A loop tyrosine, the second of an adjacent pair, sits at the heart of this site, with the antibody's third heavy-chain loop gathered around it. It belongs to a toxin from an unclassified Treponema, shown here as what may be a single domain. Every structure and outcome below is a computational prediction, with no experimental measurement behind it.

The target: MNEEQSIRDYLIKVKKALKNPKNVYFVPRTKNTRELVALGLSVADVMRIILRLEPRDYYAGPEKVRDGTPGAVMIFHRPYGSMILYIKLVLLIVDGVERVKILSFHEEGQHE

The starting antibody Fv: VH: DVQLQESGPSLVKPSQTLSLTCSVTGDSSTLSRWSWIRKFPGNRLEYMGYVNDSEYAFYNPSLKSRISITRDTSKNQYYLDLNSVTTEDTATYYCANHKLEYWGQGTLVTVSA VL: DIVLTQSPATLSVTPGNSVSLSCRASQSVDYMLHWYQQKSHESPRLLIKYAAHRDSGIPSRFRGRGRGTRFRLSINSVETEDFGMYFCQQSYTTLYTFGGGTKLEIK

Modelled complex:
Amino acid sequence: MNEEQSIRDYLIKVKKALKNPKNVYFVPRTKNTRELVALGLSVADVMRIILRLEPRDYYAGPEKVRDGTPGAVMIFHRPYGSMILYIKLVLLIVDGVERVKILSFHEEGQHE
Amino acid sequence: DVQLQESGPSLVKPSQTLSLTCSVTGDSSTLSRWSWIRKFPGNRLEYMGYVNDSEYAFYNPSLKSRISITRDTSKNQYYLDLNSVTTEDTATYYCANHKLEYWGQGTLVTVSA
Amino acid sequence: DIVLTQSPATLSVTPGNSVSLSCRASQSVDYMLHWYQQKSHESPRLLIKYAAHRDSGIPSRFRGRGRGTRFRLSINSVETEDFGMYFCQQSYTTLYTFGGGTKLEIK
């Protein structure tokens, strides 16, 4: 399978999951919370940014989910204002339902 | 940090296969694509293609019939094979990661009778 | 293929003065344009990514701007270590392409 198409298919599934907030989990980390405050971004802003991701924003992955749950981890880099965002997503398949964890959302080059 | 190093012969005869190795050291666990780039005499750079962790490879269409990019994860090594070389393939060859952030030192390969 | 045309081919400057290098794309590459420096006998070094974002450790005298088809790299108060080749590269398509380079040399 063409890798660009694989990334595109991944993003389609992520964006589908984002249509229902119950399928989305923004992982609560002190770093993520602090970074969002510093950026002036709401969770809704995060969702809008992820909805604009394109295959050319791909940086790394897929990696297997650590606990063996069916799914894939991907990392994206995307310019936003004067910075480049680091966005780490986990796409999970749970009982045939696509769910998304937003594992990291912060400025590239920061802590991870 | 990540370190890349190219190795292989510096002289190859026309019609033979040019074969190079890229050895990667340091923490590369977040990097999933590895590229080959070459620089011709006269400073023209050409992206040759990449291989990813699933052994999918993308090739520059101008090289598609002659190029192979492969990997050996156990050795953390990536390979370039270019078949049926001519003197026009004389260049400095570099390996690099996906976003071309980390480059090897480059190895000059001369194709000559 | 997306063709990147760099100008001028050679730029002579006295250290301490400022310069600007041009890169023009044959079609829009949006912000997916990157700049590299290559000194003699060295590999390319990433300077600017996504048109305007300096890579880690790059001095603030290097500044990039542009979007779409027209991009510039500025070097404010050129230092002796800045002489060498400068290349632009696009990542808008899977097949990356590079400009022909600008040689920055001492006047």

Numbering runs sequentially along each chain. Antibody residues carry a VH or VL label, and unlabelled residues are the target's. That tyrosine is Tyr59. VH also reaches Glu3 near the N-terminus, while VL covers Arg56, Glu108 and the stretch from Pro79 to Ile84. A script picks the substitutions, and each trial is compared with the working design, the best so far.

The first trial changes VH leucine 31 to phenylalanine and VL histidine 53 to phenylalanine. The leucine grazes Tyr59; the histidine rests on Met83 and Ile84, hydrogen bonding to the Met83 backbone. The modelled interface improves, and both substitutions are kept. VH Phe31 packs against Tyr59, while VL Phe53 gives up the hydrogen bond but extends to Pro79 and Ser82. Broader nonpolar contact probably helps, though either ring could be responsible.

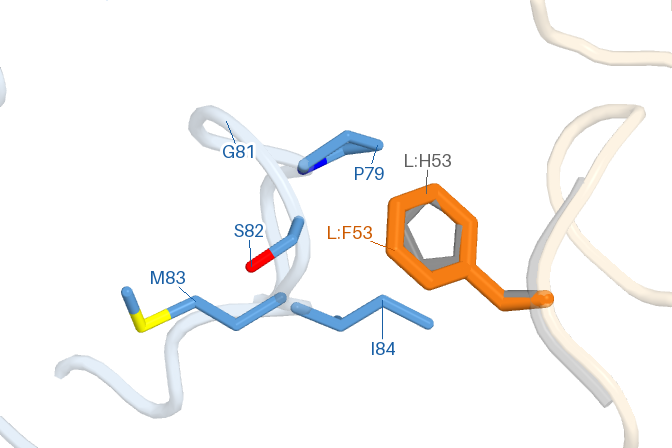
VL histidine 53 to phenylalanine beside Pro79, Ser82, Met83 and Ile84, with the old side chain gray, the new one orange and the target blue. Here and below, any dashes link polar atoms that lie close in one sampled model; the text goes by what most predictions agree on, which may be fewer bonds.

Next, VH serine 32 goes to tyrosine and VL lysine 49 to histidine. The serine touches Ala60 and bonds to the Gly61 backbone; the lysine, a framework residue, lies on Ile84 and forms a salt bridge with Glu108. Predicted binding is much weaker. The tyrosine gains a hydrogen bond to Glu63, but VH Phe31 leaves Tyr59, and the shorter, mostly neutral histidine loses the salt bridge, a plausible cost.

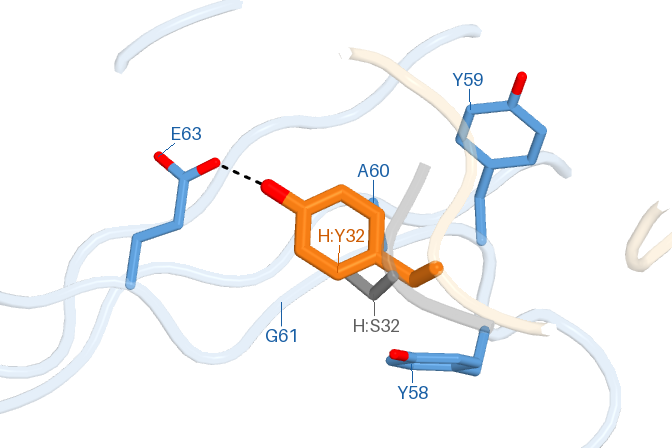
VH serine 32 to tyrosine near Ala60, Gly61 and Glu63.

Trial 3 changes only VL tyrosine 92 to leucine, in CDR-L3, where the tyrosine packs on Arg56 and hydrogen bonds to it through its own backbone. Predicted binding is stronger, and the leucine joins the working design. It hardly reaches Arg56, but VL Asp30 now forms a salt bridge there. Removing the ring may give those charges room to meet.

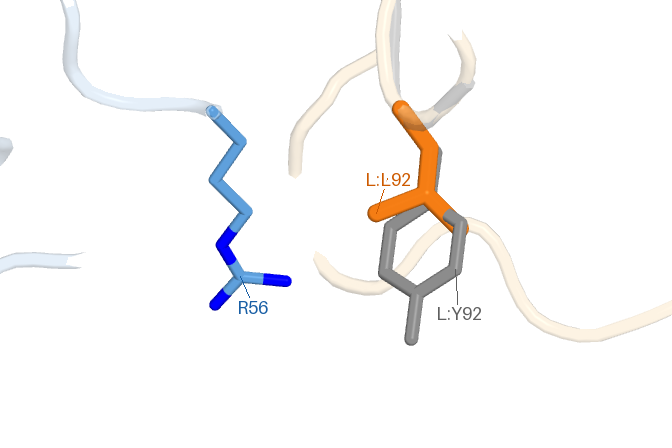
VL tyrosine 92 to leucine next to Arg56.

Trial 4 pairs VH serine 32 to threonine with VH histidine 98 to phenylalanine. The serine sits against Ala60, and the histidine, in CDR-H3, packs on Tyr59 and bonds to the Tyr58 backbone. The modelled interface deteriorates. Threonine engages Gly61, but phenylalanine simply leans on Tyr58, and hydrogen bonds from VH Tyr50 to Glu3 and VL Thr94 to Glu4 disappear. These polar losses may outweigh the gains.

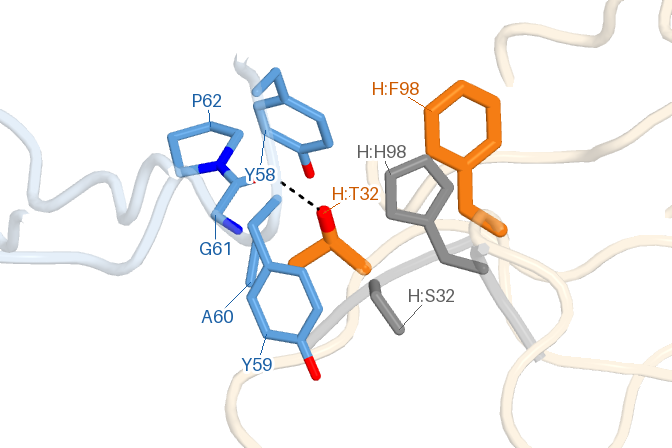
VH serine 32 to threonine and histidine 98 to phenylalanine along Tyr58 to Pro62.

In trial 5, VH tyrosine 56 to aspartate comes with VL phenylalanine 53 to serine. The tyrosine covers Asn2 and Glu3, and the phenylalanine covers Pro79 and Ser82 through Ile84. Predicted binding is far weaker. No reliable pose emerges, so new contacts cannot be read, but losing a ring on each side of the site and placing an acid near Glu3 are likely liabilities.

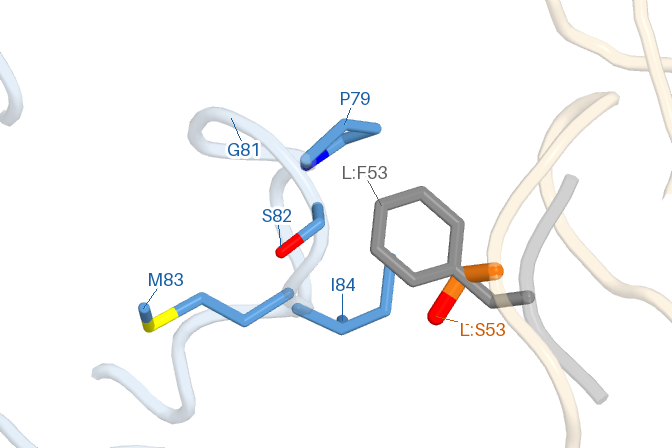
VL phenylalanine 53 to serine beside Pro79, Met83 and Ile84.

Trial 6 takes VH histidine 98 to phenylalanine alone, replacing the residue that meets Tyr59 and the Tyr58 backbone. The result is weaker predicted binding. The new ring packs on Tyr58 without the hydrogen bond, and a bond gained between VH Ser32 and Tyr58 does not compensate. Histidine's compact, polar ring seems the better fit for this loop.

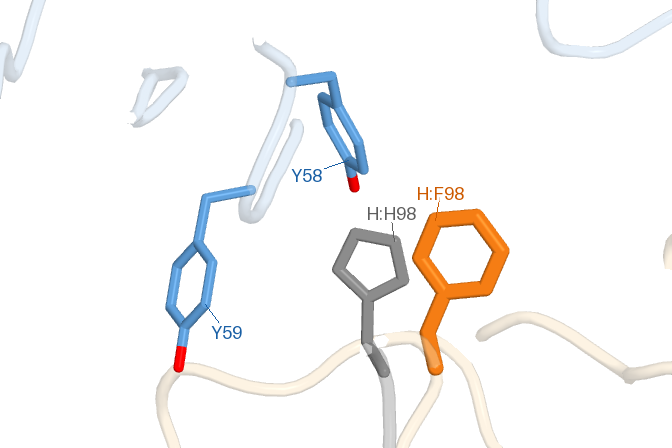
VH histidine 98 to phenylalanine beside Tyr58 and Tyr59.

Trial 7 combines VH glutamate 101 to tyrosine with VL tyrosine 31 to arginine. The glutamate hydrogen bonds to Tyr59, and the tyrosine packs on Pro79. Here the modelled interface deteriorates. The arginine keeps Pro79 and bonds to the Gly81 backbone, but VH Tyr101 only brushes Tyr59 and His77, and VL Phe53 slips off Pro79. Losing the carboxylate that holds Tyr59 may be part of the cost.

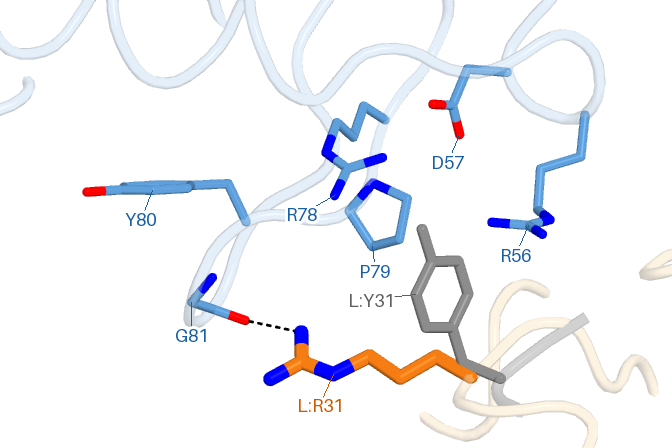
VL tyrosine 31 to arginine near Asp57, Pro79 and Gly81.

VH phenylalanine 31 to lysine and VL methionine 32 to glutamine make up trial 8. The phenylalanine has no consistent contact at this stage, while the methionine lies against Arg56. Predicted binding comes out much weaker. Lysine bonds to Tyr59 and glutamine to the Arg56 backbone, while VH His98 loses its bond to Tyr58. The new polar groups may not repay the cost of shedding water.

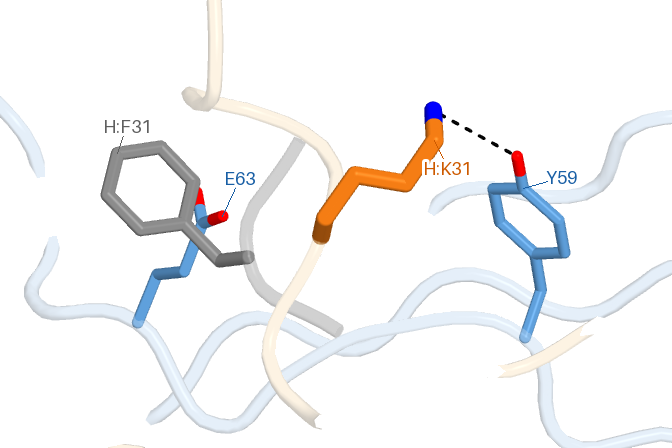
VH phenylalanine 31 to lysine near Tyr59 and Glu63.

Trial 9 turns VL leucine 92 to proline, at a position just skimming Arg56. The modelled interface deteriorates. Proline makes no lasting contact, and across the site VH His98 loses its bond to the Tyr58 backbone. Proline's constrained backbone may reshape CDR-L3, although the contacts do not establish that.

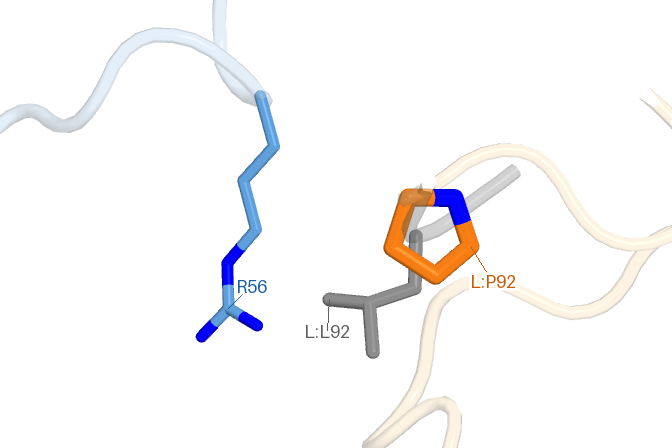
VL leucine 92 to proline next to Arg56.

In trial 10, VH tyrosine 56 to aspartate accompanies VL lysine 49 to aspartate. The tyrosine packs on Asn2 and Glu3; the lysine touches Ile84 and pairs with Glu108. Predicted binding is far weaker, with no dependable placement of the antibody. Each aspartate is introduced where its predecessor faced a glutamate, so charge repulsion is a reasonable suspect.

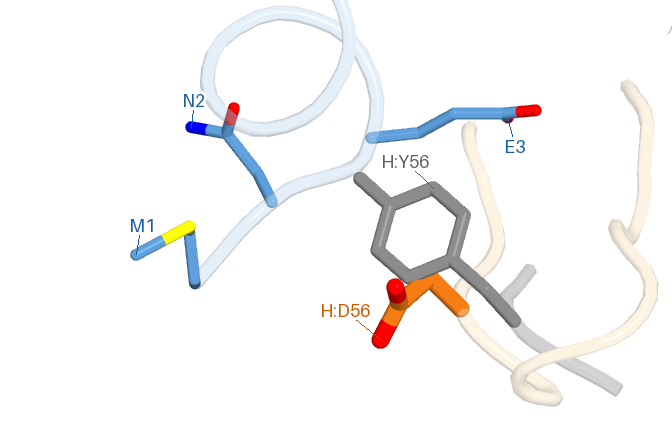
VH tyrosine 56 to aspartate near Met1, Asn2 and Glu3.

Trial 11 brings VH phenylalanine 31 to tryptophan and VL tyrosine 50 to methionine. The phenylalanine has no regular partner, and the tyrosine rests on Pro79 and Ile84. The modelled interface deteriorates sharply. Tryptophan only grazes Tyr59, while methionine keeps both contacts and adds His77. The contacts do not explain the drop, though a flexible chain may cover this patch less well than a flat ring.

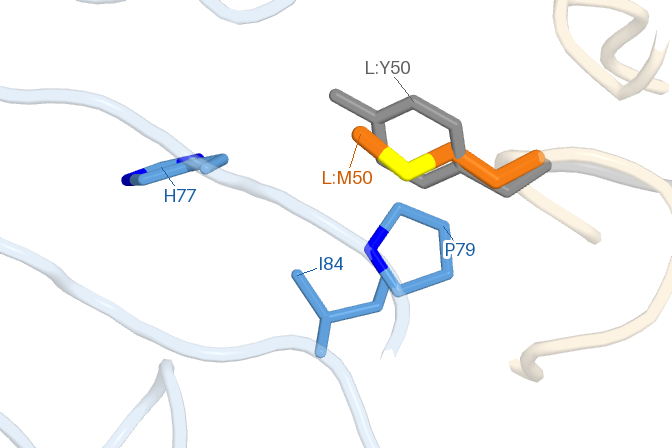
VL tyrosine 50 to methionine beside His77, Pro79 and Ile84.

Trial 12 changes VH asparagine 97 to tyrosine and VL lysine 49 to arginine. The asparagine makes no steady contact, while the lysine meets Ile84 and Glu108. Predicted binding is stronger, and both substitutions carry forward. Arginine leaves Ile84 but retains the Glu108 salt bridge. VH Tyr97 does not engage the target, yet VH Phe31 now packs on Gly61 and Pro62 and bonds through its backbone to Glu63. The tyrosine may reposition neighbouring loops, but its effect cannot be separated from the arginine's.

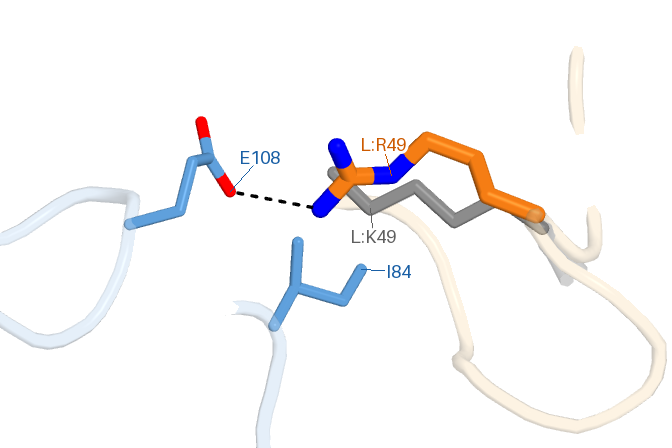
VL lysine 49 to arginine near Ile84 and Glu108.

In trial 13, VH serine 32 to glycine joins VH histidine 98 to phenylalanine. The serine now has no consistent partner, and the histidine packs on Tyr59 and bonds to its backbone. There is a large deterioration in the modelled interface. Phenylalanine touches Tyr59 and Ala60 without that bond, and VH Phe31 loses Pro62 and Glu63. Glycine, itself making no steady contact, may loosen CDR-H1.

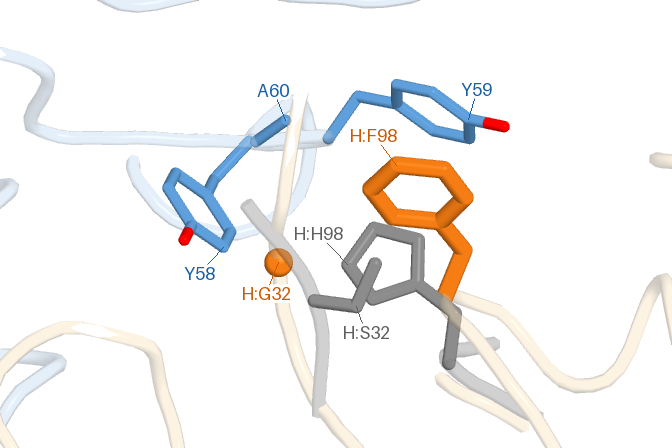
VH histidine 98 to phenylalanine and serine 32 to glycine near Tyr58, Tyr59 and Ala60.

Trial 14 couples VH serine 29 to lysine, at a position lightly touching Glu63, with VH histidine 98 to phenylalanine, against Tyr59. Predicted binding is weaker. The lysine finds no stable partner despite the nearby acid. Phenylalanine keeps the packing but drops the backbone bond, a likely contributor, and VL Tyr31 loses a hydrogen bond to Asp57.

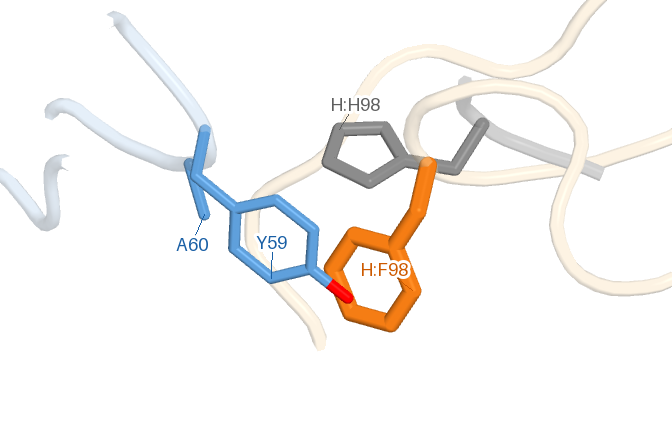
VH histidine 98 to phenylalanine beside Tyr59 and Ala60.

Trial 15 tests VH alanine 57 to isoleucine, a position without steady target contact, alongside VH histidine 98 to phenylalanine at Tyr59. The modelled interface deteriorates. Isoleucine stays out of contact, and although VH Ser54 gains Pro62, hydrogen bonds to Tyr59, Glu63, Asp57 and Glu4 are lost. The histidine's removal could be enough to explain it.

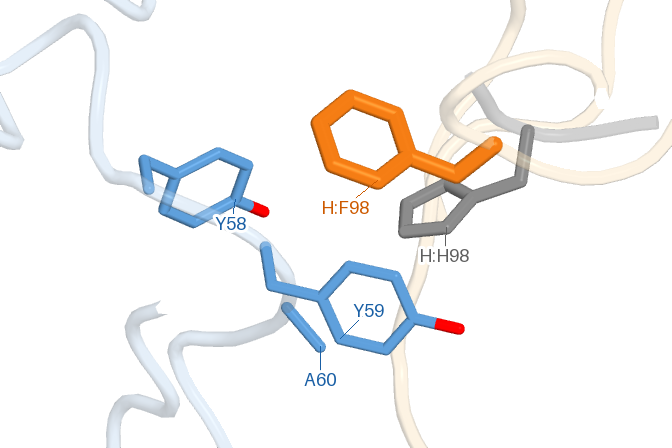
VH histidine 98 to phenylalanine near Tyr58, Tyr59 and Ala60.

Trial 16 changes VH asparagine 52 to lysine and VL arginine 49 to histidine. The asparagine hydrogen bonds to Glu3, and the arginine pairs with Glu108. Predicted binding is much weaker. Lysine forms a salt bridge with Glu3 and bonds to Tyr58 and the Gly61 backbone, but histidine touches only Ile84, and VH Phe31 loses its Glu63 bond. As in trial 2, giving up the Glu108 salt bridge may be costly.

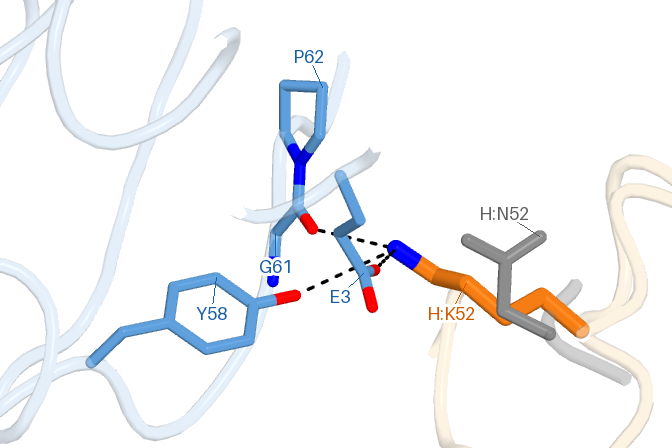
VH asparagine 52 to lysine among Glu3, Tyr58 and Gly61.

Trial 17 makes VH histidine 98 to tyrosine and VL leucine 92 to glutamate. The histidine holds Tyr59 by packing and a backbone bond, and the leucine now packs on Arg56. The modelled interface deteriorates markedly. Tyrosine packs on Tyr58 and Tyr59 and bonds to the Tyr58 backbone, and glutamate forms a salt bridge with Arg56, while VH Phe31 loses its Glu63 bond. These contacts leave the large drop unexplained, though they suggest that hydrogen bonding alone is not what suits histidine to this spot.

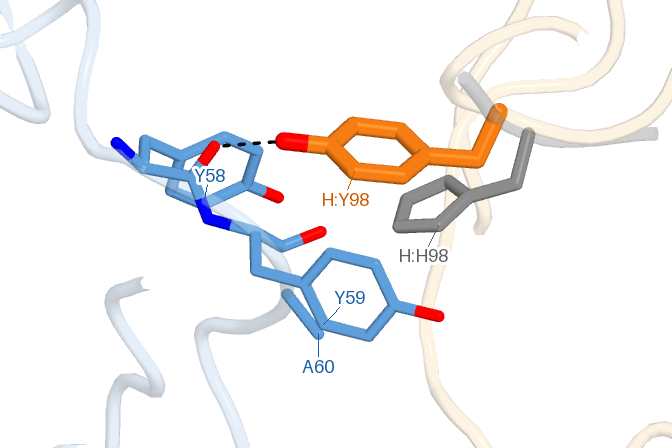
VH histidine 98 to tyrosine beside Tyr58, Tyr59 and Ala60.

The best design overall comes from trial 12. It carries VH Phe31 and Tyr97 with VL Arg49, Phe53 and Leu92. Its interface is confidently modelled, and its predicted binding is far stronger than at the start.

The final design: VH: DVQLQESGPSLVKPSQTLSLTCSVTGDSSTFSRWSWIRKFPGNRLEYMGYVNDSEYAFYNPSLKSRISITRDTSKNQYYLDLNSVTTEDTATYYCAYHKLEYWGQGTLVTVSA VL: DIVLTQSPATLSVTPGNSVSLSCRASQSVDYMLHWYQQKSHESPRLLIRYAAFRDSGIPSRFRGRGRGTRFRLSINSVETEDFGMYFCQQSLTTLYTFGGGTKLEIK

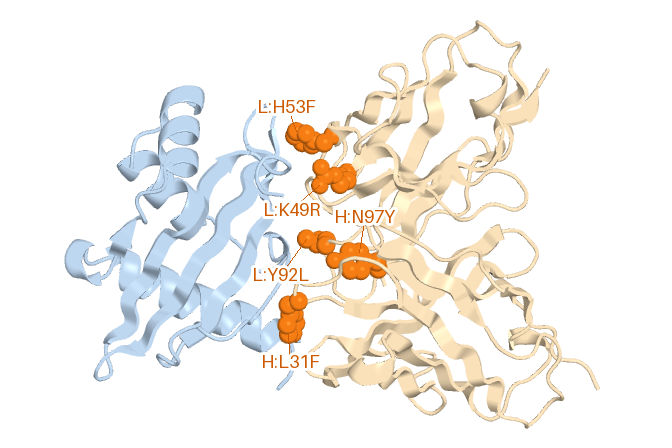
The final complex, with the target pale blue, the antibody pale orange and the side chains that differ from the start as orange spheres.

The predictions favor a compact, polar grip on Tyr58 and Tyr59, with histidine at VH 98 supported by VH Lys99 and Glu101, and phenylalanine at VH 31 lying along Gly61 to Glu63. Around Glu3, they favor keeping VH Arg33, the hydrogen bonding VH Tyr50 and Asn52, and the ring of VH Tyr56. The patch from Pro79 to Ile84 suits aromatics at VL 31, 50 and 53, Glu108 suits a long, positive side chain at VL 49, and Arg56 suits VL Asp30 flanked by nonpolar VL Met32 and Leu92.

They disfavor larger rings at VH 98, proline at VL 92 and, judging from paired substitutions, acids facing Glu3 or Glu108 and histidine at VL 49. An added hydrogen bond or salt bridge is not enough by itself, since several designs gain one and still have weaker predicted binding.